The target is a bacterial anti-sigma factor antagonist, or possibly one domain of it: MNLVFDIIKISQVTTDKLDYATIIFKALLPKKVDIDNSKDLWIFFKTLISGGALKIYVDLKELEYIDSSGIGVMINTAKVIRKQNGDIVLANVSDEIKYIFKVINLENFIKIYKTEVEALKTFRYVG

The starting binder is a nanobody: QVQLVESGGGLVQPGRSLRLSCAASGYTIGDDYMAWYRQAPGKQRELVASIFPFGVIFYADSVKGRFTISRDNGKNTVYLQMNSLKPEDTAVYYCNVALLAYWGQGTQVTVSS

Predicted starting complex, target first:
Amino acid sequence: MNLVFDIIKISQVTTDKLDYATIIFKALLPKKVDIDNSKDLWIFFKTLISGGALKIYVDLKELEYIDSSGIGVMINTAKVIRKQNGDIVLANVSDEIKYIFKVINLENFIKIYKTEVEALKTFRYVG
Amino acid sequence: QVQLVESGGGLVQPGRSLRLSCAASGYTIGDDYMAWYRQAPGKQRELVASIFPFGVIFYADSVKGRFTISRDNGKNTVYLQMNSLKPEDTAVYYCNVALLAYWGQGTQVTVSS
Repeated sequence: MNLVFDIIKISQVTTDKLDYATIIFKALLPKKVDIDNSKDLWIFFKTLISGGALKIYVDLKELEYIDSSGIGVMINTAKVIRKQNGDIVLANVSDEIKYIFKVINLENFIKIYKTEVEALKTFRYVG
Repeated sequence: QVQLVESGGGLVQPGRSLRLSCAASGYTIGDDYMAWYRQAPGKQRELVASIFPFGVIFYADSVKGRFTISRDNGKNTVYLQMNSLKPEDTAVYYCNVALLAYWGQGTQVTVSS
């Protein structure tokens, strides 16, 4: 699975301690997320949360196709991370994918932003 | 060939209950997406209730607390228990599986005094 992963610091940190509250984990989804790769995606997010991740930003700018397995991973990740007082947010959703998300009311469960800048602001990112 | 057959609709008085069933053949529902949608005359089809993989369930605000979606994988069937029915629940109810891919023919629910 071609998952691109990155770390974004919310602000300059003056301590040598790693504080997960100040770190946003960025995941760039591949063109296709479906039954063939959704288990690996779930394991990746579950591992991040188990390691202490509190802020996950998912970039959908390359996403062209997603099925119920992929959407289920996003929903389950939100359930798990919120138990630890974290959150997961999405951005850069194409019009075609946005229509699907609207019809199934996904935005009532997961926050979806138009741009990366808007998504990162919800995590108090200062650019 | 995938077929979804809804049943259990009818004419009922306000405050009463109905149970809708959607039996699938040619497709094993399993843990896949399943939902009930409804369409009233002159209105757009709207989501009523859904179950996602991992067992996450959503309800429209207008039915929350009154309707319950469920499934029986042994019978390859999804259900909608509709309690405390109101005239505004009058619509054709459609079963959907596999994230908008397969639809049933619809079953009419009419709530009228």

The site is mostly helical. The target's Ile71, Ile75, Ile100, Val103, Ile104 and Phe109 offer a hydrophobic surface, alongside polar residues such as Ser68, Asn76 and Lys79. The nanobody meets it mainly through its CDR2 and CDR3 loops, with help from CDR1 and the framework. Numbering runs sequentially along each chain and follows no antibody scheme.

Every structure and every verdict on binding here is computed, and none is measured. Each candidate is made from the best design so far and compared with it.

## Candidate 1: Position 56

Problem: What does Val56→Ala, a smaller side chain in CDR2, do?

Solution: It comes out ahead in the prediction and is kept. Valine touches the target's Ile75 and Lys79, while alanine touches only Ile75. Less bulk may let the loop settle more comfortably against the helix.

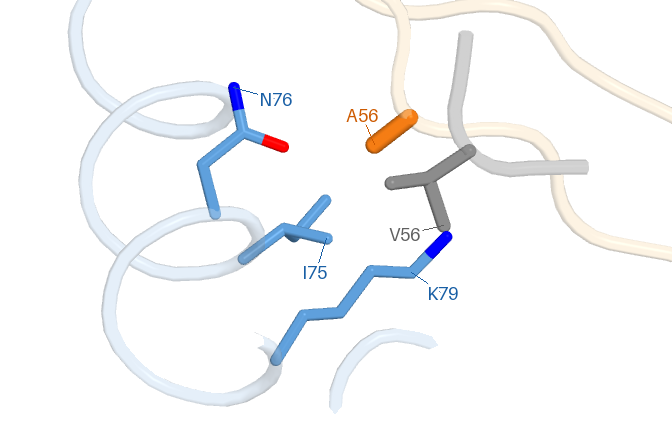
Val56→Ala, with the old side chain gray, the new one orange, and the target's Ile75, Asn76 and Lys79 blue. Each close-up shows one of several predicted models, with close polar atoms joined by dashes; some don't hold up in repeat predictions, and the text doesn't count them.

## Candidate 2: Positions 32 and 54

Problem: How does Asp32→His/Phe54→Ile, spanning CDR1 and CDR2, fare?

Solution: The prediction puts it far behind. Beforehand, Asp32 hydrogen-bonds to the target's Ser68, and Phe54 lies against the target's Ser69, Gly72 and Val73. The variant cannot be placed reliably, so its contacts are unknown, and either mutation could be responsible.

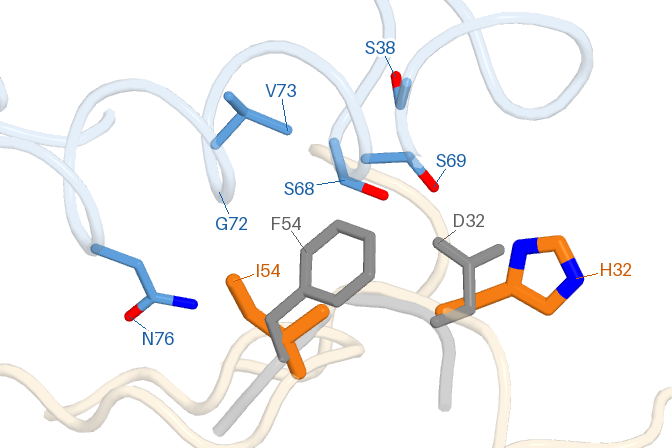
Asp32→His/Phe54→Ile laid onto the earlier pose, near the target's Ser68, Gly72 and Val73.

## Candidate 3: Position 52

Problem: What follows when Phe52→Trp enlarges a ring in CDR2?

Solution: This candidate comes out ahead and carries forward. Tryptophan retains phenylalanine's contacts with the target's Ile71, Ile75 and Ile104, and also reaches Ser68. The broader ring probably covers this hydrophobic patch more fully.

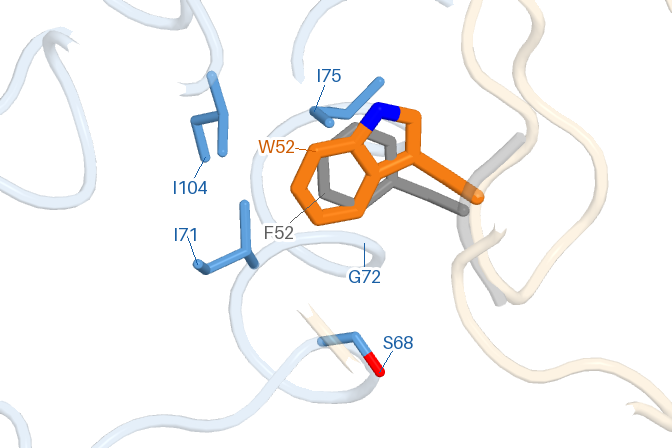
Phe52→Trp among the target's Ser68, Ile71, Ile75 and Ile104.

## Candidate 4: Positions 33 and 57

Problem: What happens with Tyr33→Val/Ile57→Thr, in CDR1 and CDR2?

Solution: It falls far behind, with no dependable pose. Tyr33 had rested on the target's Ser68, while Ile57 had no steady partner. That makes the lost ring a natural suspect, though the pair cannot be separated.

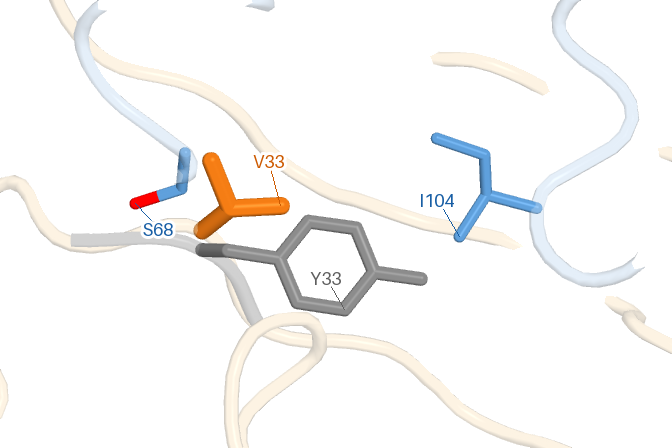
Tyr33→Val laid onto the earlier pose, beside the target's Ser68 and Ile104.

## Candidate 5: Positions 53, 54 and 99

Problem: Where does Pro53→Asn/Phe54→His/Leu99→Met, across CDR2 and CDR3, land?

Solution: Far behind in the prediction. In the unmutated design, Pro53 meets the target's Ser68 and Ser69, Phe54 its Trp42 and Val73, and Leu99 its Ile71 and Ile104, among others. Greater polarity and flexibility may unsettle this packing, but the new pose is too uncertain to tell.

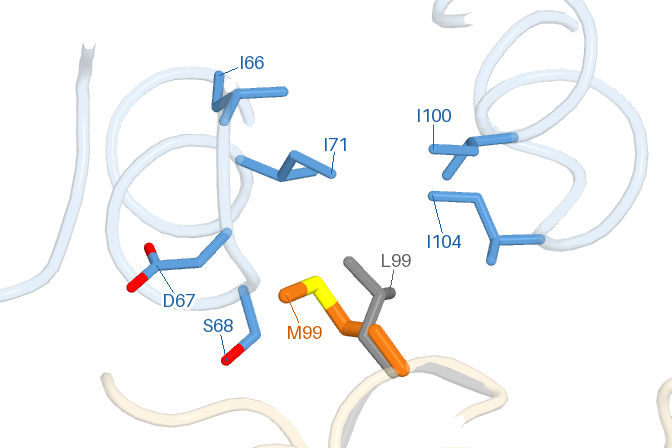
Leu99→Met laid onto the earlier pose, near the target's Asp67, Ser68, Ile71 and Ile104.

## Candidate 6: Positions 34 and 58

Problem: What comes of trimming CDR1 and CDR2 with Met34→Ala/Phe58→Leu?

Solution: The pair comes out far ahead, and both mutations stay. Position 34 has no steady target contact before or after, and Leu58 meets the target's Ile75 and Phe109 just as phenylalanine does.

The differences lie elsewhere. Trp52 gains the target's Gly72, and the backbone of Pro53 hydrogen-bonds to the target's Asn76. Phe54 trades the target's Gly72 and Asn76 for Ser38, while Leu99 leaves the target's Ile104. CDR2 seems to reseat itself, though neither mutation can take sole credit.

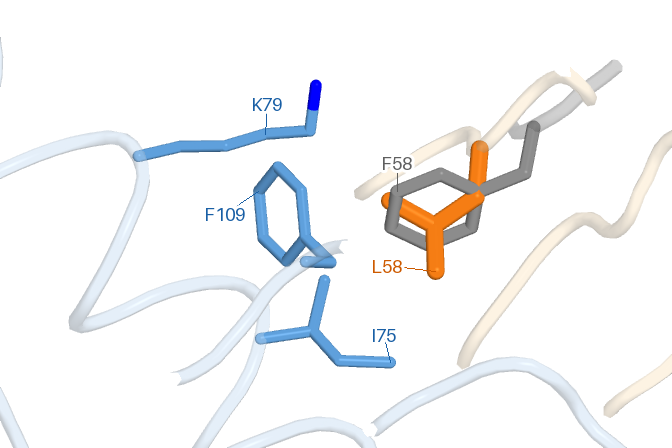
Phe58→Leu beside the target's Ile75, Lys79 and Phe109.

## Candidate 7: Positions 54 and 58

Problem: How does CDR2 respond to Phe54→Ile/Leu58→Phe?

Solution: The design drops far behind. Phe54 had been nestled among the target's Ser38, Lys39, Trp42, Ser69 and Val73, whereas isoleucine reaches only Asn76. Position 58 keeps its partners, but Pro53 loses its backbone bond to the target's Asn76, suggesting that the reseating is partly undone.

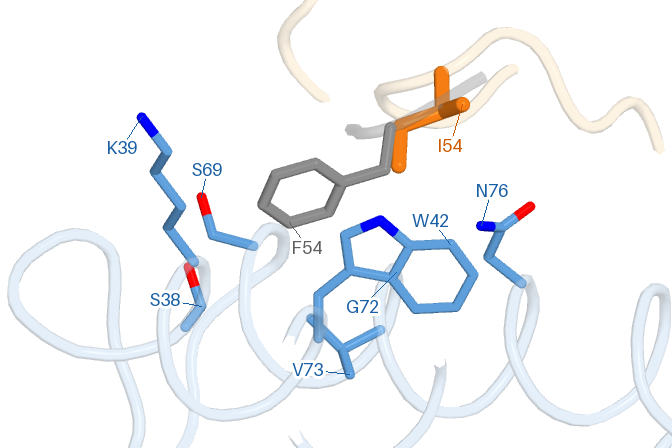
Phe54→Ile with the target's Ser38, Trp42, Val73 and Asn76.

## Candidate 8: Position 29

Problem: Does Ile29→Val in CDR1 make a difference?

Solution: It comes out about level and is not kept. Neither side chain steadily touches the target, so this small trim probably goes unnoticed at the interface.

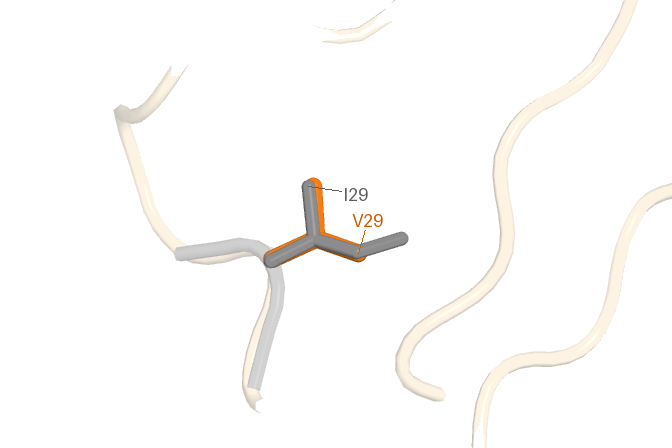
Ile29→Val, with no target residue near enough to draw.

## Candidate 9: Position 101

Problem: What is the effect of Ala101→Thr in CDR3?

Solution: The prediction hardly moves, and alanine stays. Threonine adds a hydroxyl and some bulk but, like alanine, finds no lasting partner on the target.

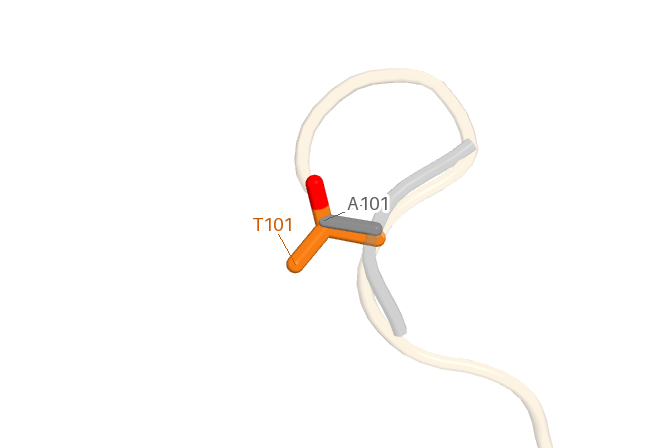
Ala101→Thr, with no target residue within drawing range.

## Candidate 10: Positions 32, 55 and 100

Problem: What about Asp32→Asn/Gly55→Ser/Leu100→Asn, a mutation in each CDR?

Solution: It finishes far behind and has no trustworthy pose. Before the change, Asp32 bonds to the target's Ser68, Gly55 grazes its Asn76, and Leu100 covers its Val103 and Ile104. A polar amide plausibly suits that greasy patch poorly, but losing aspartate's charge or glycine's flexibility could matter too.

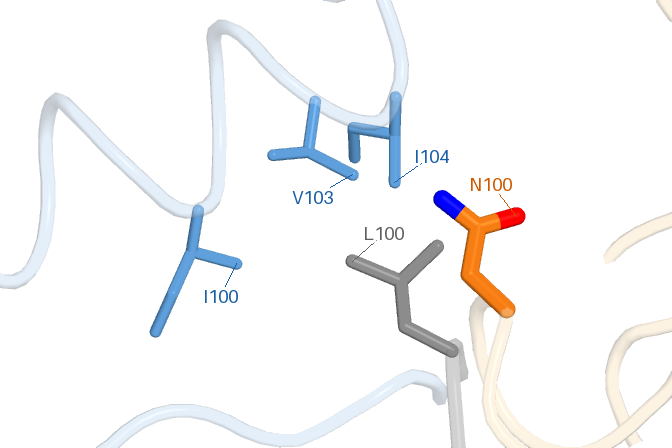
Leu100→Asn near the target's Ile100, Val103 and Ile104.

## Candidate 11: Position 54

Problem: What does Phe54→Ser in CDR2 do on its own?

Solution: It leaves the design far behind. Serine touches the target's Gly72 and Asn76 and bonds to the backbone of Gly72, but gives up the ring's whole niche around Trp42. The binder's Pro53 and Ala56 also lose their backbone bonds to the target's Asn76. The new hydrogen bond apparently cannot replace what the ring provides.

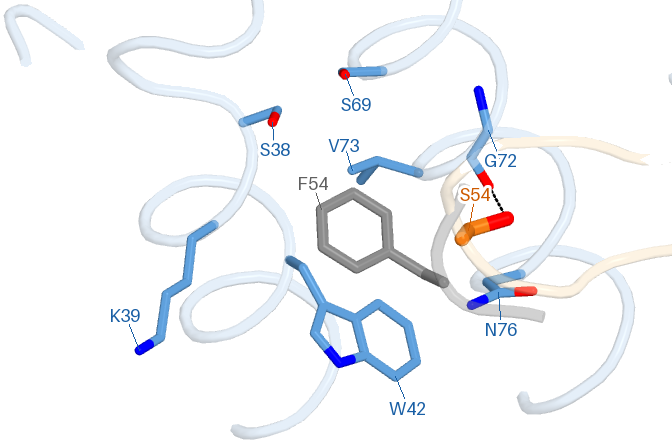
Phe54→Ser with the target's Trp42, Gly72 and Asn76.

## Candidate 12: Positions 54 and 100

Problem: How does Phe54→Ser/Leu100→Gly, in CDR2 and CDR3, compare?

Solution: This too comes out far behind. Ser54 hydrogen-bonds to the target's Gly72 and Asn76 but vacates the niche. Gly100 only brushes the target's Val103, where leucine covers both Val103 and Ile104. The binder's Tyr33 and Leu99 pick up the target's Ile104, evidently without making up the loss.

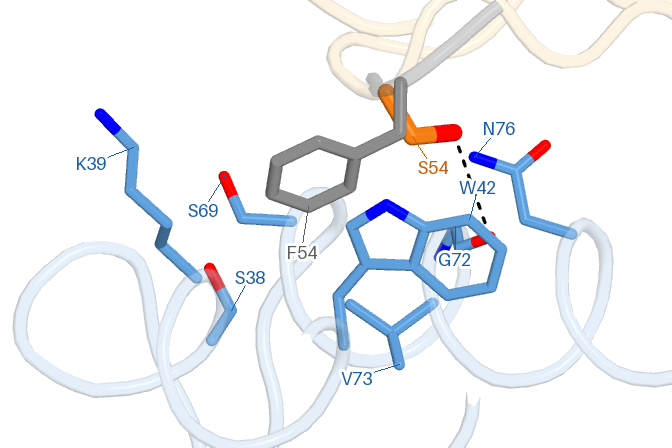
Phe54→Ser amid the target's Ser38, Trp42, Gly72 and Asn76.

## Candidate 13: Positions 54, 98 and 101

Problem: What results from Phe54→Tyr/Ala98→Lys/Ala101→Thr, in CDR2 and CDR3?

Solution: The prediction places it ahead, and all three carry forward. Tyrosine preserves the ring's contacts and adds hydrogen bonds to the target's Ser38 and the backbone of Lys39. Positions 98 and 101 have no steady target contact either way. The new hydroxyl is an appealing explanation, but it is not tested alone here.

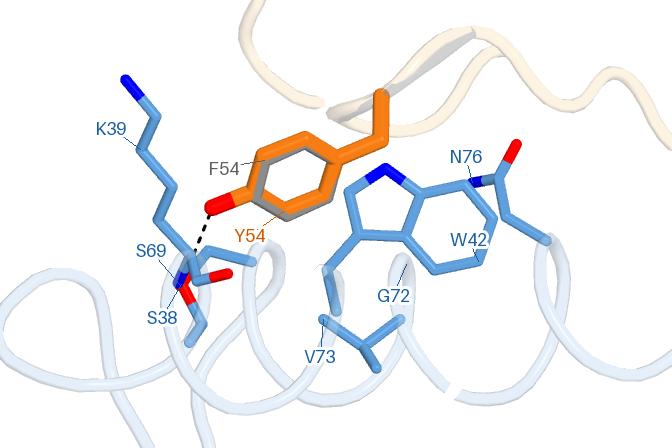
Phe54→Tyr beside the target's Ser38, Lys39 and Trp42.

## Candidate 14: Positions 53 and 54

Problem: Where does Pro53→Glu/Tyr54→Phe in CDR2 leave the design?

Solution: Roughly level, so neither is adopted. Phenylalanine stays in the niche without tyrosine's hydrogen bonds. Glu53 keeps proline's contacts and gains a hydrogen bond to the target's Ser68, while the binder's Asp32 loses its own. Gains and losses may cancel, or the hydroxyl may contribute only modestly.

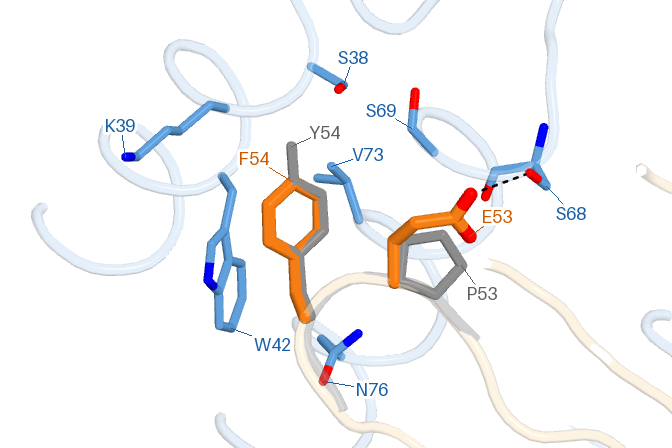
Pro53→Glu/Tyr54→Phe with the target's Ser38, Trp42 and Ser68.

## Candidate 15: Positions 53 and 58

Problem: How does Pro53→Ala/Leu58→Met, also in CDR2, turn out?

Solution: It comes out behind. Ala53 holds the backbone bond to the target's Asn76 but loses proline's contact with Ser68 and Ser69, and the binder's Tyr54 slips off Ser69 too. Met58 keeps leucine's partners, so the visible losses center on position 53, although methionine may share the blame.

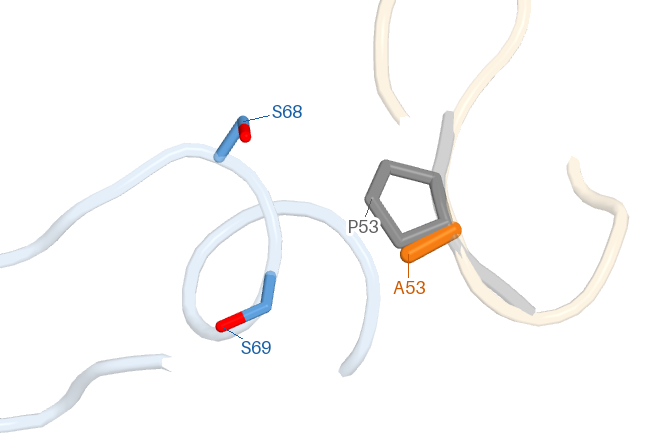
Pro53→Ala next to the target's Ser68 and Ser69.

## Candidate 16: Position 56

Problem: What happens when Ala56→Leu adds bulk to CDR2?

Solution: The candidate lands far behind. Leucine still meets the target's Ile75 and Lys79, but the backbone bonds from binder positions 53 and 56 to the target's Asn76 disappear. Since valine also trails alanine, a larger side chain here likely props the loop away from the helix.

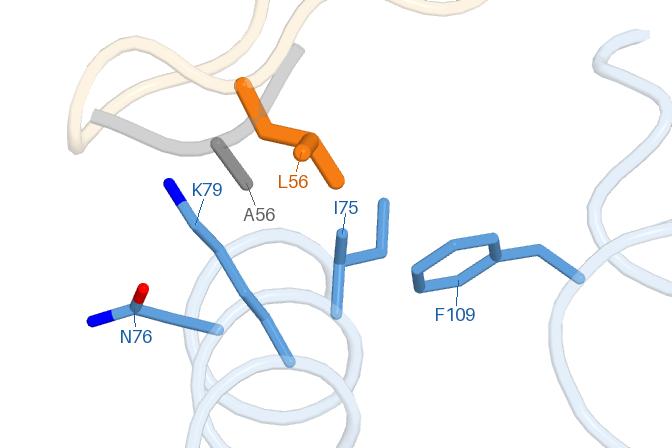
Ala56→Leu with the target's Ile75, Asn76 and Lys79.

## Candidate 17: Position 57

Problem: What does the polar swap Ile57→Gln do in CDR2?

Solution: It about ties with the best design so far, and isoleucine remains. Both residues hydrogen-bond to the target's Lys79 through their backbone, which probably explains why the swap matters little.

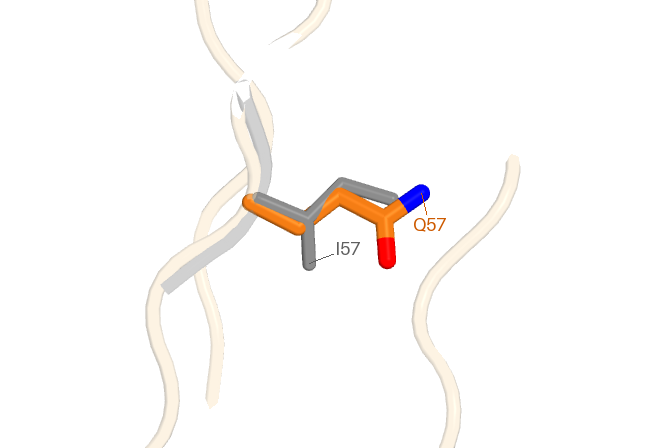
Ile57→Gln, with no target residue close enough to show.

## Candidate 18: Positions 53 and 54

Problem: What if Pro53→Ser/Tyr54→Pro moves proline one step along CDR2?

Solution: The result is behind in the prediction. Ser53 keeps the backbone bond to the target's Asn76 but leaves Ser68 and Ser69. Pro54 touches the target's Trp42 and Asn76 without tyrosine's reach or hydrogen bonds. Thinner packing at both positions is a plausible cause.

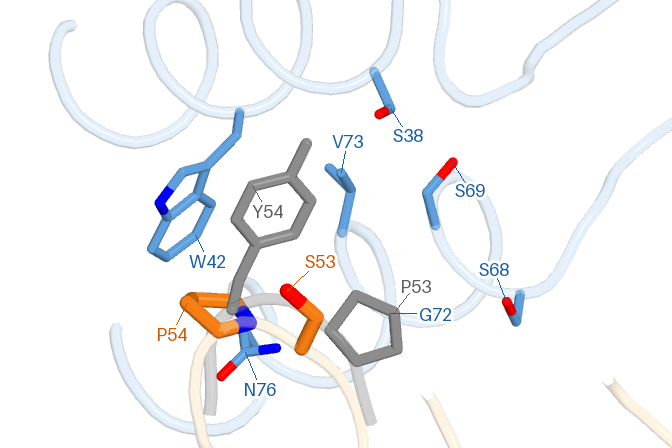
Pro53→Ser/Tyr54→Pro near the target's Trp42, Ser68, Ser69 and Asn76.

## Candidate 19: Position 33

Problem: How does Tyr33→Lys in CDR1 fare?

Solution: It falls behind. Tyrosine rests against the target's Ser68, while lysine only skims Ser68 and Ile104. In the framework, Tyr37 exchanges its packing against the target's Val103 for a bond to that residue's backbone. A flexible, charged chain seems a poor substitute for the flat ring.

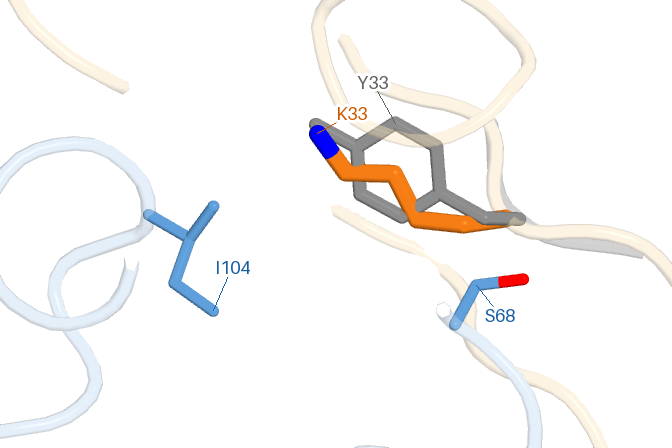
Tyr33→Lys beside the target's Ser68 and Ile104.

## What this target wants

The overall best is candidate 13, which carries Met34→Ala/Phe52→Trp/Phe54→Tyr/Val56→Ala/Phe58→Leu/Ala98→Lys/Ala101→Thr. It comes out far ahead of the start in the prediction, with a confidently modelled interface.

Its sequence is: QVQLVESGGGLVQPGRSLRLSCAASGYTIGDDYAAWYRQAPGKQRELVASIWPYGAILYADSVKGRFTISRDNGKNTVYLQMNSLKPEDTAVYYCNVKLLTYWGQGTQVTVSS

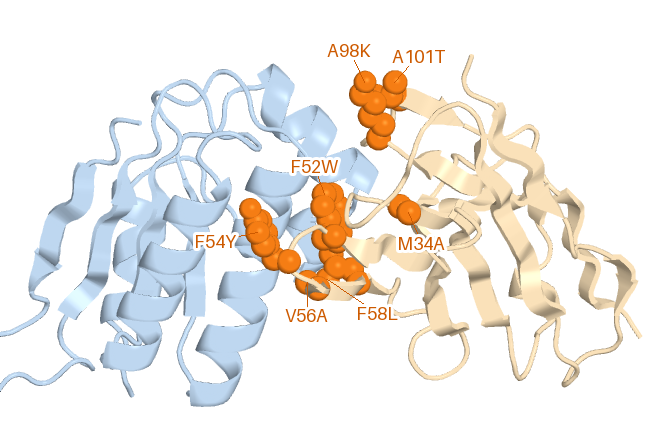
The final complex, with the target pale blue, the binder pale orange and the side chains that differ from the start as orange spheres.

The predictions favor an interface carried by CDR2. They prefer tryptophan at binder position 52, over the target's Ile71, Ile75 and Ile104, and tyrosine or phenylalanine at 54, in the niche by the target's Ser38, Lys39 and Trp42. Position 53 fares best with a side chain that reaches the target's Ser68 and Ser69, as proline and glutamate do. At 56 they favor a small alanine, which appears to let the loop's backbone bond to the target's Asn76. Leucine at 58 is favored in the company of alanine at 34.

Around that core, the favored design keeps Asp32 and Tyr33 against the target's Ser68, Leu99 by its Asp67 and Ser68, and Leu100 over its Val103 and Ile104. Of these, only Tyr33 is tested alone. The individual swaps at binder positions 29, 57 and 101 change little.

The predictions argue against added bulk at 56, a small or aliphatic residue at 54, and loss of the ring at 33. Less certainly, they also argue against a tiny or polar residue at 100. New hydrogen bonds accompany better predicted binding when the aromatic packing stays in place, but they do not rescue the candidates that give it up.